Designing a nanobody against an Ezakiella ComF family protein

The target is a ComF family protein from Ezakiella: MQGNCPICKRGKGLVCDQCFSEFKRNDAQVKLKYVDQTITPFTYDGILKDIMLDFKFGKNYAWGKILGQVLYRALAEEDFDFKSYDLVTFIPSDFIRMAKRGFNQAELMAKSFAECAGLDCRATMRRTKLQKESHKATGKVRENIDHKFKAKESGLKGAKRVIIIDDIITTGRTISEAGKCIKLATNAEVLALALLGDYK

The starting nanobody, numbered sequentially along its chain: DVQLVESGGGLVQPGGSLRLSCAASGDTLSGNYMGWYRQAPGKQRELVATIGARGFTNYADSVKGRFTISRDNAKNTVYLQMNSLRPEDTAVYYCNAIKAIRRGEPVEYWGQGTLVTVSS

Computed backbone of the complex, before any changes:
Amino acid sequence: MQGNCPICKRGKGLVCDQCFSEFKRNDAQVKLKYVDQTITPFTYDGILKDIMLDFKFGKNYAWGKILGQVLYRALAEEDFDFKSYDLVTFIPSDFIRMAKRGFNQAELMAKSFAECAGLDCRATMRRTKLQKESHKATGKVRENIDHKFKAKESGLKGAKRVIIIDDIITTGRTISEAGKCIKLATNAEVLALALLGDYK
Amino acid sequence: DVQLVESGGGLVQPGGSLRLSCAASGDTLSGNYMGWYRQAPGKQRELVATIGARGFTNYADSVKGRFTISRDNAKNTVYLQMNSLRPEDTAVYYCNAIKAIRRGEPVEYWGQGTLVTVSS
Repeated sequence: MQGNCPICKRGKGLVCDQCFSEFKRNDAQVKLKYVDQTITPFTYDGILKDIMLDFKFGKNYAWGKILGQVLYRALAEEDFDFKSYDLVTFIPSDFIRMAKRGFNQAELMAKSFAECAGLDCRATMRRTKLQKESHKATGKVRENIDHKFKAKESGLKGAKRVIIIDDIITTGRTISEAGKCIKLATNAEVLALALLGDYK
Repeated sequence: DVQLVESGGGLVQPGGSLRLSCAASGDTLSGNYMGWYRQAPGKQRELVATIGARGFTNYADSVKGRFTISRDNAKNTVYLQMNSLRPEDTAVYYCNAIKAIRRGEPVEYWGQGTLVTVSS
């Protein structure tokens, strides 16, 4: 009998208790400009790294719902006060990545997270500059990223405490710029929330 | 850095089979996300198949049931078994590796390609 867990194929639920318990926890405390709190429950390592790569490069849309639920569960197990927040939003994709992948990973996760938390989820910003990529037909390829945003103020109307979701936080530059964008448009408190943190 | 070298291309009749190999040097492929892409003359490079470190596989609809991607981490090699080949499969086939790096976007590596010609 095949189980429900997409990782071990044996356990019950979207991610079973055993697989969930094996995700590497992130103990780092990170303070970023233009955000009031940062939470990254897991480390960019092990099985979650492999899943994230499959999500991004394998075009496996199903991970969006699953990882949003994993993120919700991680916060729920720490008695996070979901009802103190007004709005979930997400880091917008750039046009080049959207054309390549066909979906925004942060958006898919954010919608699933918000559904679990009983919160509204809205797009609140767009990128103001086309993301540049360095492309070669062969050899090493590296992306160049521009982290500037413009608010969609109708999406922010009345919001006082906002969660910004991304899939991973590394330097924090992207999510700090998103926080700045929201704070300039409204006087909201901002939680930066990502499934994975990759800090040094 | 990783260097990827494809091999196994050639001329084959419709309905035939080929096995492509992608050998890595300079670093191990274990734990990396791997793929095969192809580019026919005058067309965009397109995804053929991918395989994750834990064996998650994905295939383009046009090759499902005919192509199989696999990996041998001990040999640092990824394979593409191509069966029931059609003239439409004629292209240069490229190996791709995605390496996660700390504090940055994943880095893509590409091989030089190997030509597959399916002659009708």

All structures and binding changes here are computed predictions, not laboratory measurements.

Can a candidate with Y33W and F56H out-bind the starting design, our first baseline? No, it is predicted to fall far short. In the baseline, CDR1's Tyr33 lies against target Leu53, Asp54, Phe57 and Gly58, hydrogen-bonding to Asp54 and the Gly58 backbone. CDR2's Phe56 covers target Ile47 and Ile51. The candidate has no reliable pose, but tryptophan may crowd this helical surface, and histidine is polar company for isoleucines.

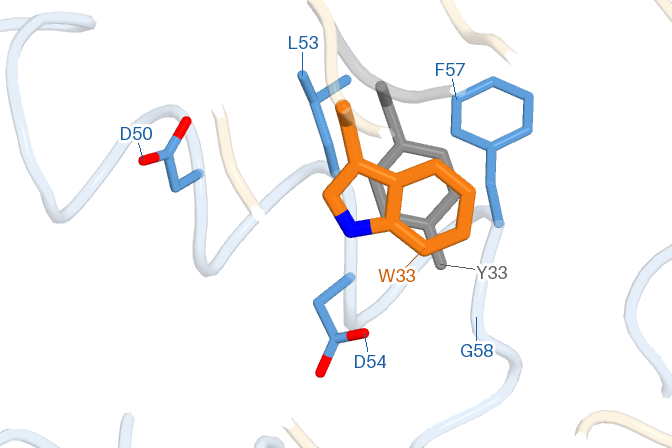
Y33W beside target Asp50, Leu53, Asp54, Phe57 and Gly58, with the old side chain gray, the new one orange and target residues blue. These views use one predicted model apiece and draw its polar contacts as dashes; a bond that most other predictions lack is treated as absent in the text.

How do Y33N and Y109N affect the bound state? The modelled complex is greatly destabilised, with no dependable pose. Small, polar asparagines replace both the ring at binder position 33 and CDR3's Tyr109, which rested on target Lys140, probably sacrificing buried surface.

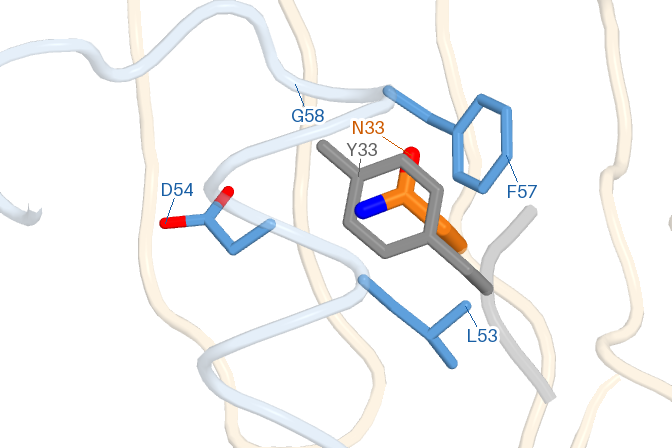
Y33N near target Leu53, Asp54, Phe57 and Gly58.

Is the nanobody a worse binder after Y33T and F56I? Yes, it is predicted to bind far worse, and its placement is uncertain. Isoleucine keeps binder position 56 hydrophobic, but these short, branched side chains may not reach across the target helix as the rings did.

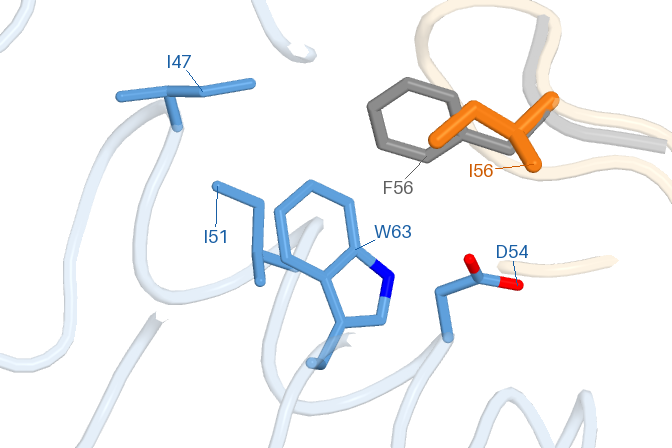
F56I, laid onto the baseline pose, near target Ile47, Ile51, Asp54 and Trp63.

Where does a candidate with F56Y and I98R land relative to the baseline? Far below it in predicted binding, without a trustworthy pose. One substitution adds a hydroxyl near the target's isoleucines, and the other puts a charge where CDR3's Ile98 touched target Phe57. Either could disturb a hydrophobic contact.

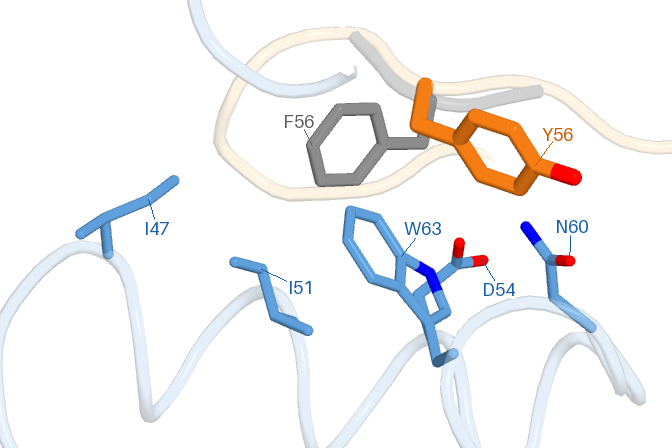
F56Y, laid onto the baseline pose, near target Ile47, Ile51, Asp54, Asn60 and Trp63.

Do Y33F and G52S make the binder stick better? Yes, predicted binding improves greatly, and this becomes the baseline. Binder Phe33 keeps the tyrosine's packing without its hydrogen bonds. In CDR2, Gly52 had no steady contact, whereas Ser52 hydrogen-bonds to target Asp50. The backbones of binder Ala53 and Arg54 join it, although Arg54 loses its salt bridge there, and binder Asn58 gains a bond to target Asn60. Surrounding a carboxylate with donors plausibly helps, but the two substitutions cannot be credited separately.

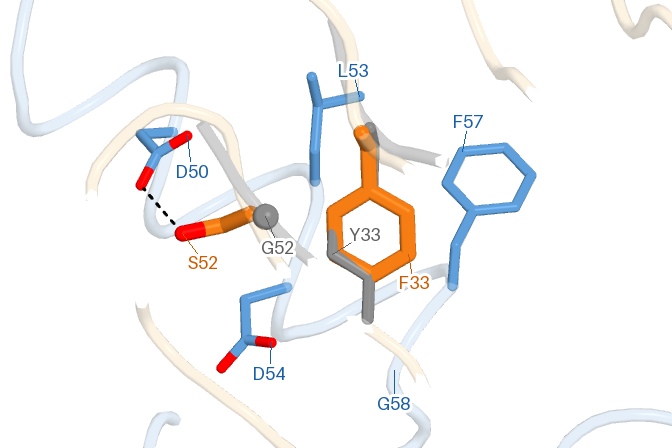
Y33F and G52S with target Asp50, Leu53, Asp54, Phe57 and Gly58.

Can A53M with R54W out-bind this baseline? No, predicted binding is far weaker, and no convincing pose emerges. Both binder positions offered their backbones to target Asp50, with Arg54 also leaning on target Ile47. Bulky replacements may keep the loop from sitting so close.

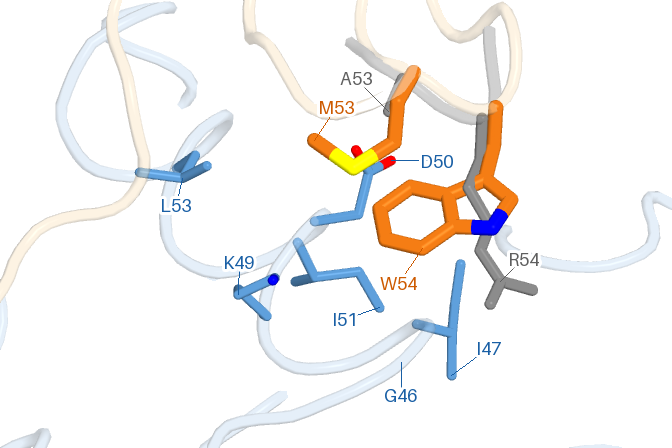
A53M and R54W, laid onto the baseline pose, near target Ile47, Lys49, Asp50 and Leu53.

What do T50H and E108M do to the bound state? They strongly destabilise it in the prediction, leaving the pose unresolved. CDR2's Thr50 sat against target Gly58, where a histidine ring might not fit. CDR3's Glu108 only grazed target Phe57, so its contacts explain little.

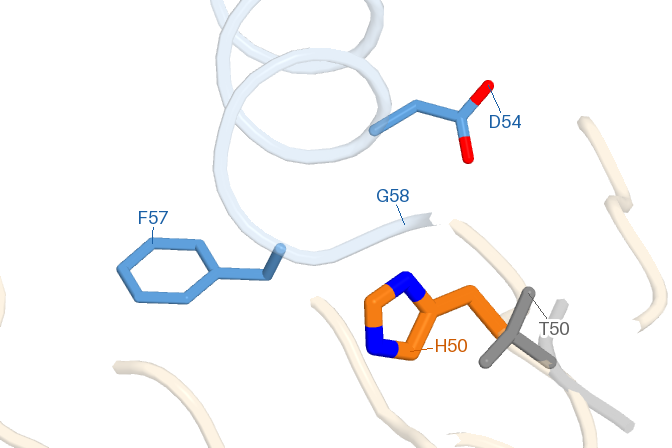
T50H near target Asp54, Phe57 and Gly58.

Does the nanobody bind worse with R102P and R103L? Yes, far worse by prediction, with no reliable pose. CDR3's Arg102 formed a salt bridge with target Asp198 and bonded to the target's Tyr199 backbone, while Arg103 held Asp198 through its own backbone and lay against target Lys200. The replacements remove both charges, and proline may also reshape the loop.

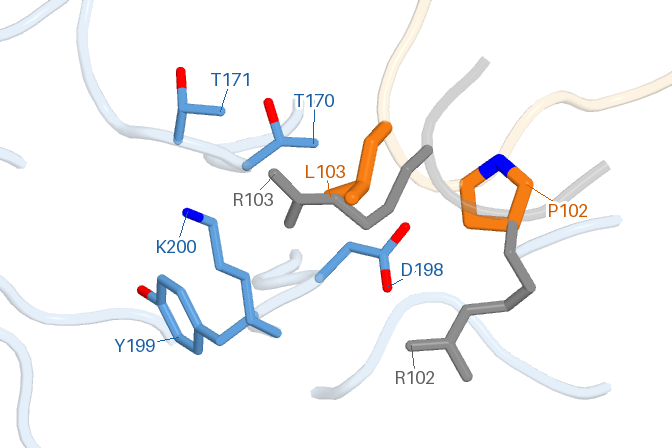
R102P and R103L near target Thr170, Asp198, Tyr199 and Lys200.

Where do N58R and E105Q leave the design? Far below the baseline in expected binding, and without a settled pose. Binder Asn58 hydrogen-bonded to target Asp54 and Asn60, an arrangement arginine may be too long to copy. In CDR3, neutral glutamine cannot keep Glu105's salt bridge to target Arg97.

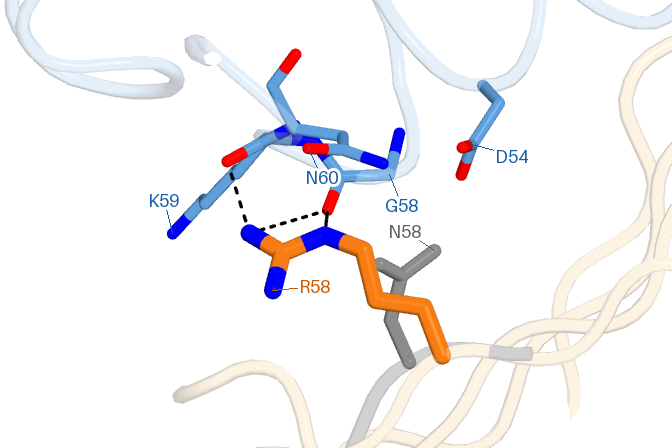
N58R near target Asp54, Gly58, Lys59 and Asn60.

Do F33L and R103L improve the grip? No, predicted binding is far poorer. Binder Leu33 keeps only target Phe57 among the ring's partners, and Leu103 makes no steady contact. CDR2's serine and backbone bonds to target Asp50 vanish, although binder Arg54 regains its salt bridge. The ring may help position the neighbouring loop.

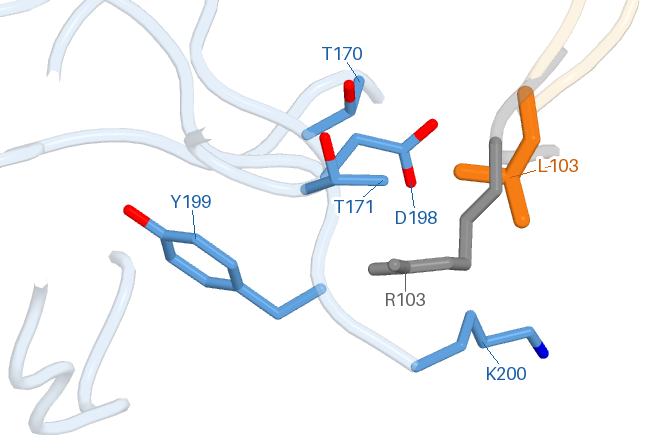
R103L near target Thr170, Asp198, Tyr199 and Lys200.

Can I101V with R102Y beat the baseline? No, it falls far short in the prediction. CDR3's Ile101 only brushed target Asp198, and valine has no steady partner. Binder Tyr102 gives up the arginine's bonds for a glancing touch on target Lys200. Binder Arg103 and Asn58 also lose their bonds to target Asp198 and Asn60 respectively, losses that new contacts elsewhere apparently cannot offset.

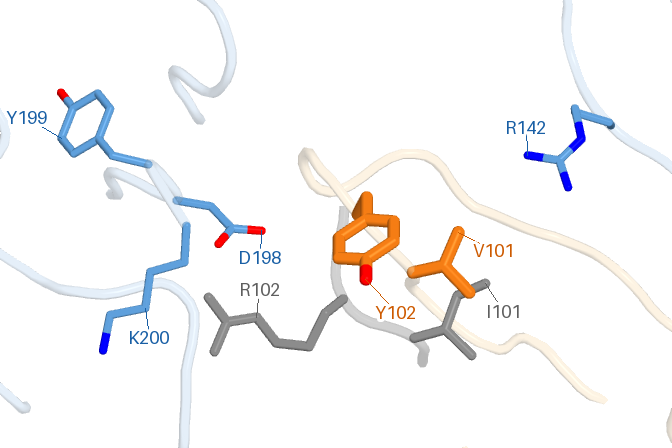
I101V and R102Y near target Arg142, Asp198, Tyr199 and Lys200.

How do A100P and P106V, both in CDR3, affect the bound state? The modelled complex is stabilised, and both are carried forward. Binder Ala100 made only faint contacts, whereas Pro100 rests on target Lys49 and Leu53. Binder Val106 still touches target Phe57 and, having the amide hydrogen proline lacks, can pair its backbone with that of target Arg142. Binder Glu108 pairs likewise with target Lys140. The salt bridges of binder Arg102 and Glu105 disappear, suggesting that fit matters more here than those charge pairs.

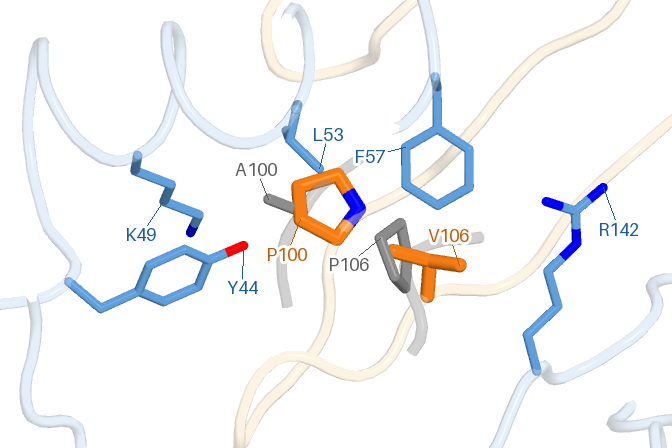
A100P and P106V with target Tyr44, Lys49, Leu53, Phe57 and Arg142.

Is the binder worse after A53K and E108D? Yes, it is expected to bind far worse, and its pose is uncertain. Lysine might seem to suit target Asp50, but binder Ala53 bonded to it through the backbone, which a long side chain could displace. The shorter aspartate may also strain binder Glu108's salt bridge to target Arg142.

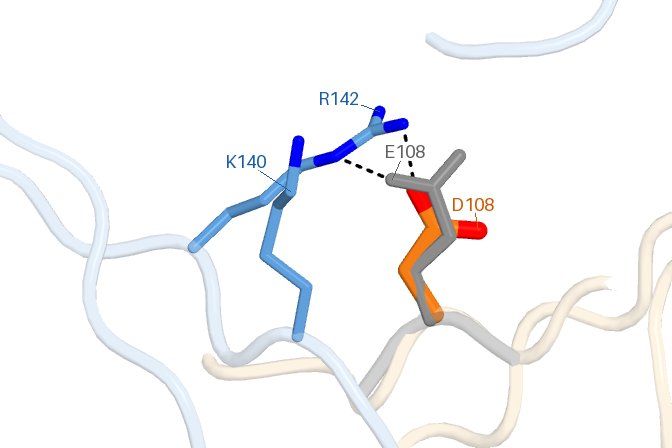
E108D near target Lys140 and Arg142.

Where does a candidate with S52G and R102Q land? Below the baseline in predicted binding. Reverting binder Ser52 removes its bond to target Asp50, and the backbone bonds from Ala53 and Arg54 go too. Binder position 102 only skims target Asp198 with either side chain, so the serine is the likelier cause, though it is not tested alone.

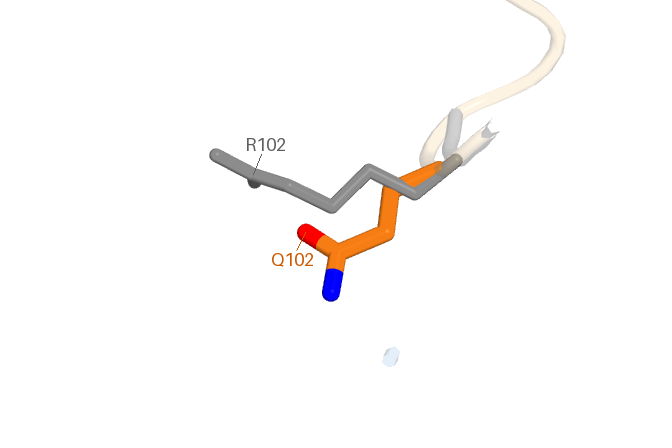
R102Q, with no target residue near enough to draw.

Do F33L and V107P help the binder stick? No, computed binding drops sharply, and no credible pose remains. Leucine again replaces the binder's broad ring on the target helix. Proline replaces CDR3's Val107, which touched target Gly139, and could distort the backbone pairing on either side.

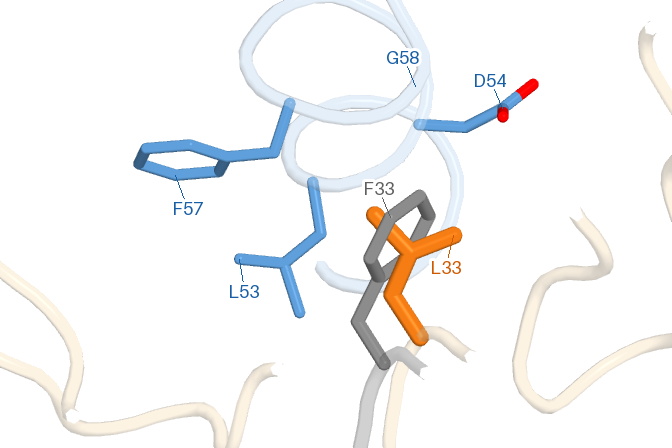
F33L near target Leu53, Asp54, Phe57 and Gly58.

Can R54A with I101L out-bind the baseline? Yes, it is predicted to, and both substitutions are kept. Binder Ala54 sheds the arginine's contacts with target Gly46 and Ile47 but still touches Asp50 and bonds to it through the backbone, so the long side chain seems dispensable. Binder position 101 trades a faint touch on target Lys136 for one on Tyr44, and binder Arg102 gains a bond to the target's Lys200 backbone. These small shifts do not clearly explain the gain.

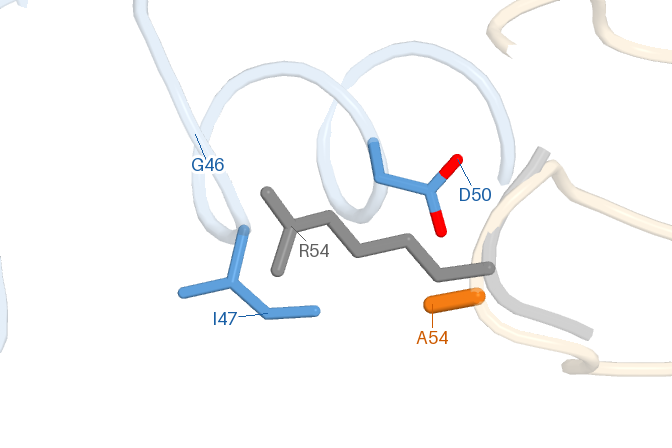
R54A beside target Gly46, Ile47 and Asp50.

What is the impact of S52D and R102P on the bound state? It is predicted to be greatly destabilised, with no dependable pose. Aspartate replaces the binder's hydroxyl donor with a negative charge facing target Asp50, probably repelling it. Proline also removes binder Arg102's side chain from beside target Lys200.

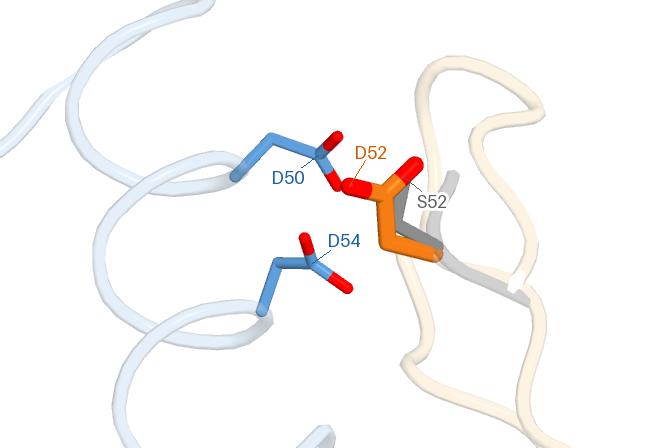
S52D, laid onto the baseline pose, near target Asp50 and Asp54.

The best design carries Y33F, G52S, R54A, A100P, I101L and P106V. It has a confidently modelled interface and is predicted to bind far better than the start.

Its sequence is: DVQLVESGGGLVQPGGSLRLSCAASGDTLSGNFMGWYRQAPGKQRELVATISAAGFTNYADSVKGRFTISRDNAKNTVYLQMNSLRPEDTAVYYCNAIKPLRRGEVVEYWGQGTLVTVSS

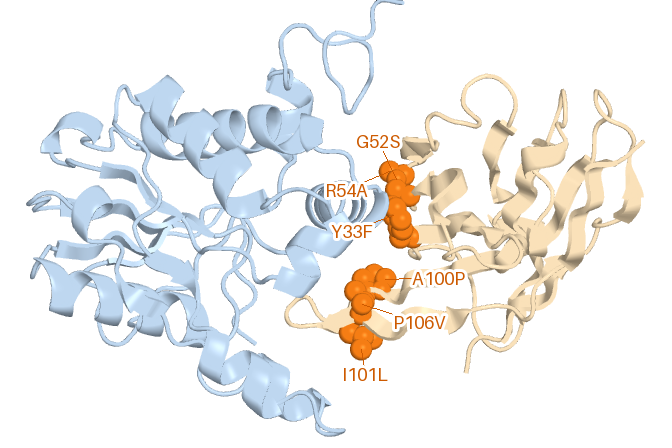
The final complex, with the target pale blue, the binder pale orange and side chains that differ from the start as orange spheres.

The predictions favor a binder that covers the target's hydrophobic helical surface and satisfies the polar groups within it. That means phenylalanine at binder position 33, over target Leu53 and Phe57, and at 56, against target Ile7, Ile47, Ile51 and Trp63. Target Asp50 is best served by binder Ser52 and the backbones of small residues at 53 and 54, and target Asp54 and Asn60 by binder Asn58. In CDR3, the predictions favor compact hydrophobic residues, with Ile98 and Val106 on target Phe57 and Pro100 on target Lys49 and Leu53, while Arg102 and Arg103 reach target Lys200, Asp198 and Thr170.

They disfavor shrinking or enlarging the binder's ring at 33, adding polarity at 56 or 98, crowding CDR2, placing an acid at 52, and replacing Arg102 or Arg103. Because the substitutions all come in pairs, each single-position preference remains an inference.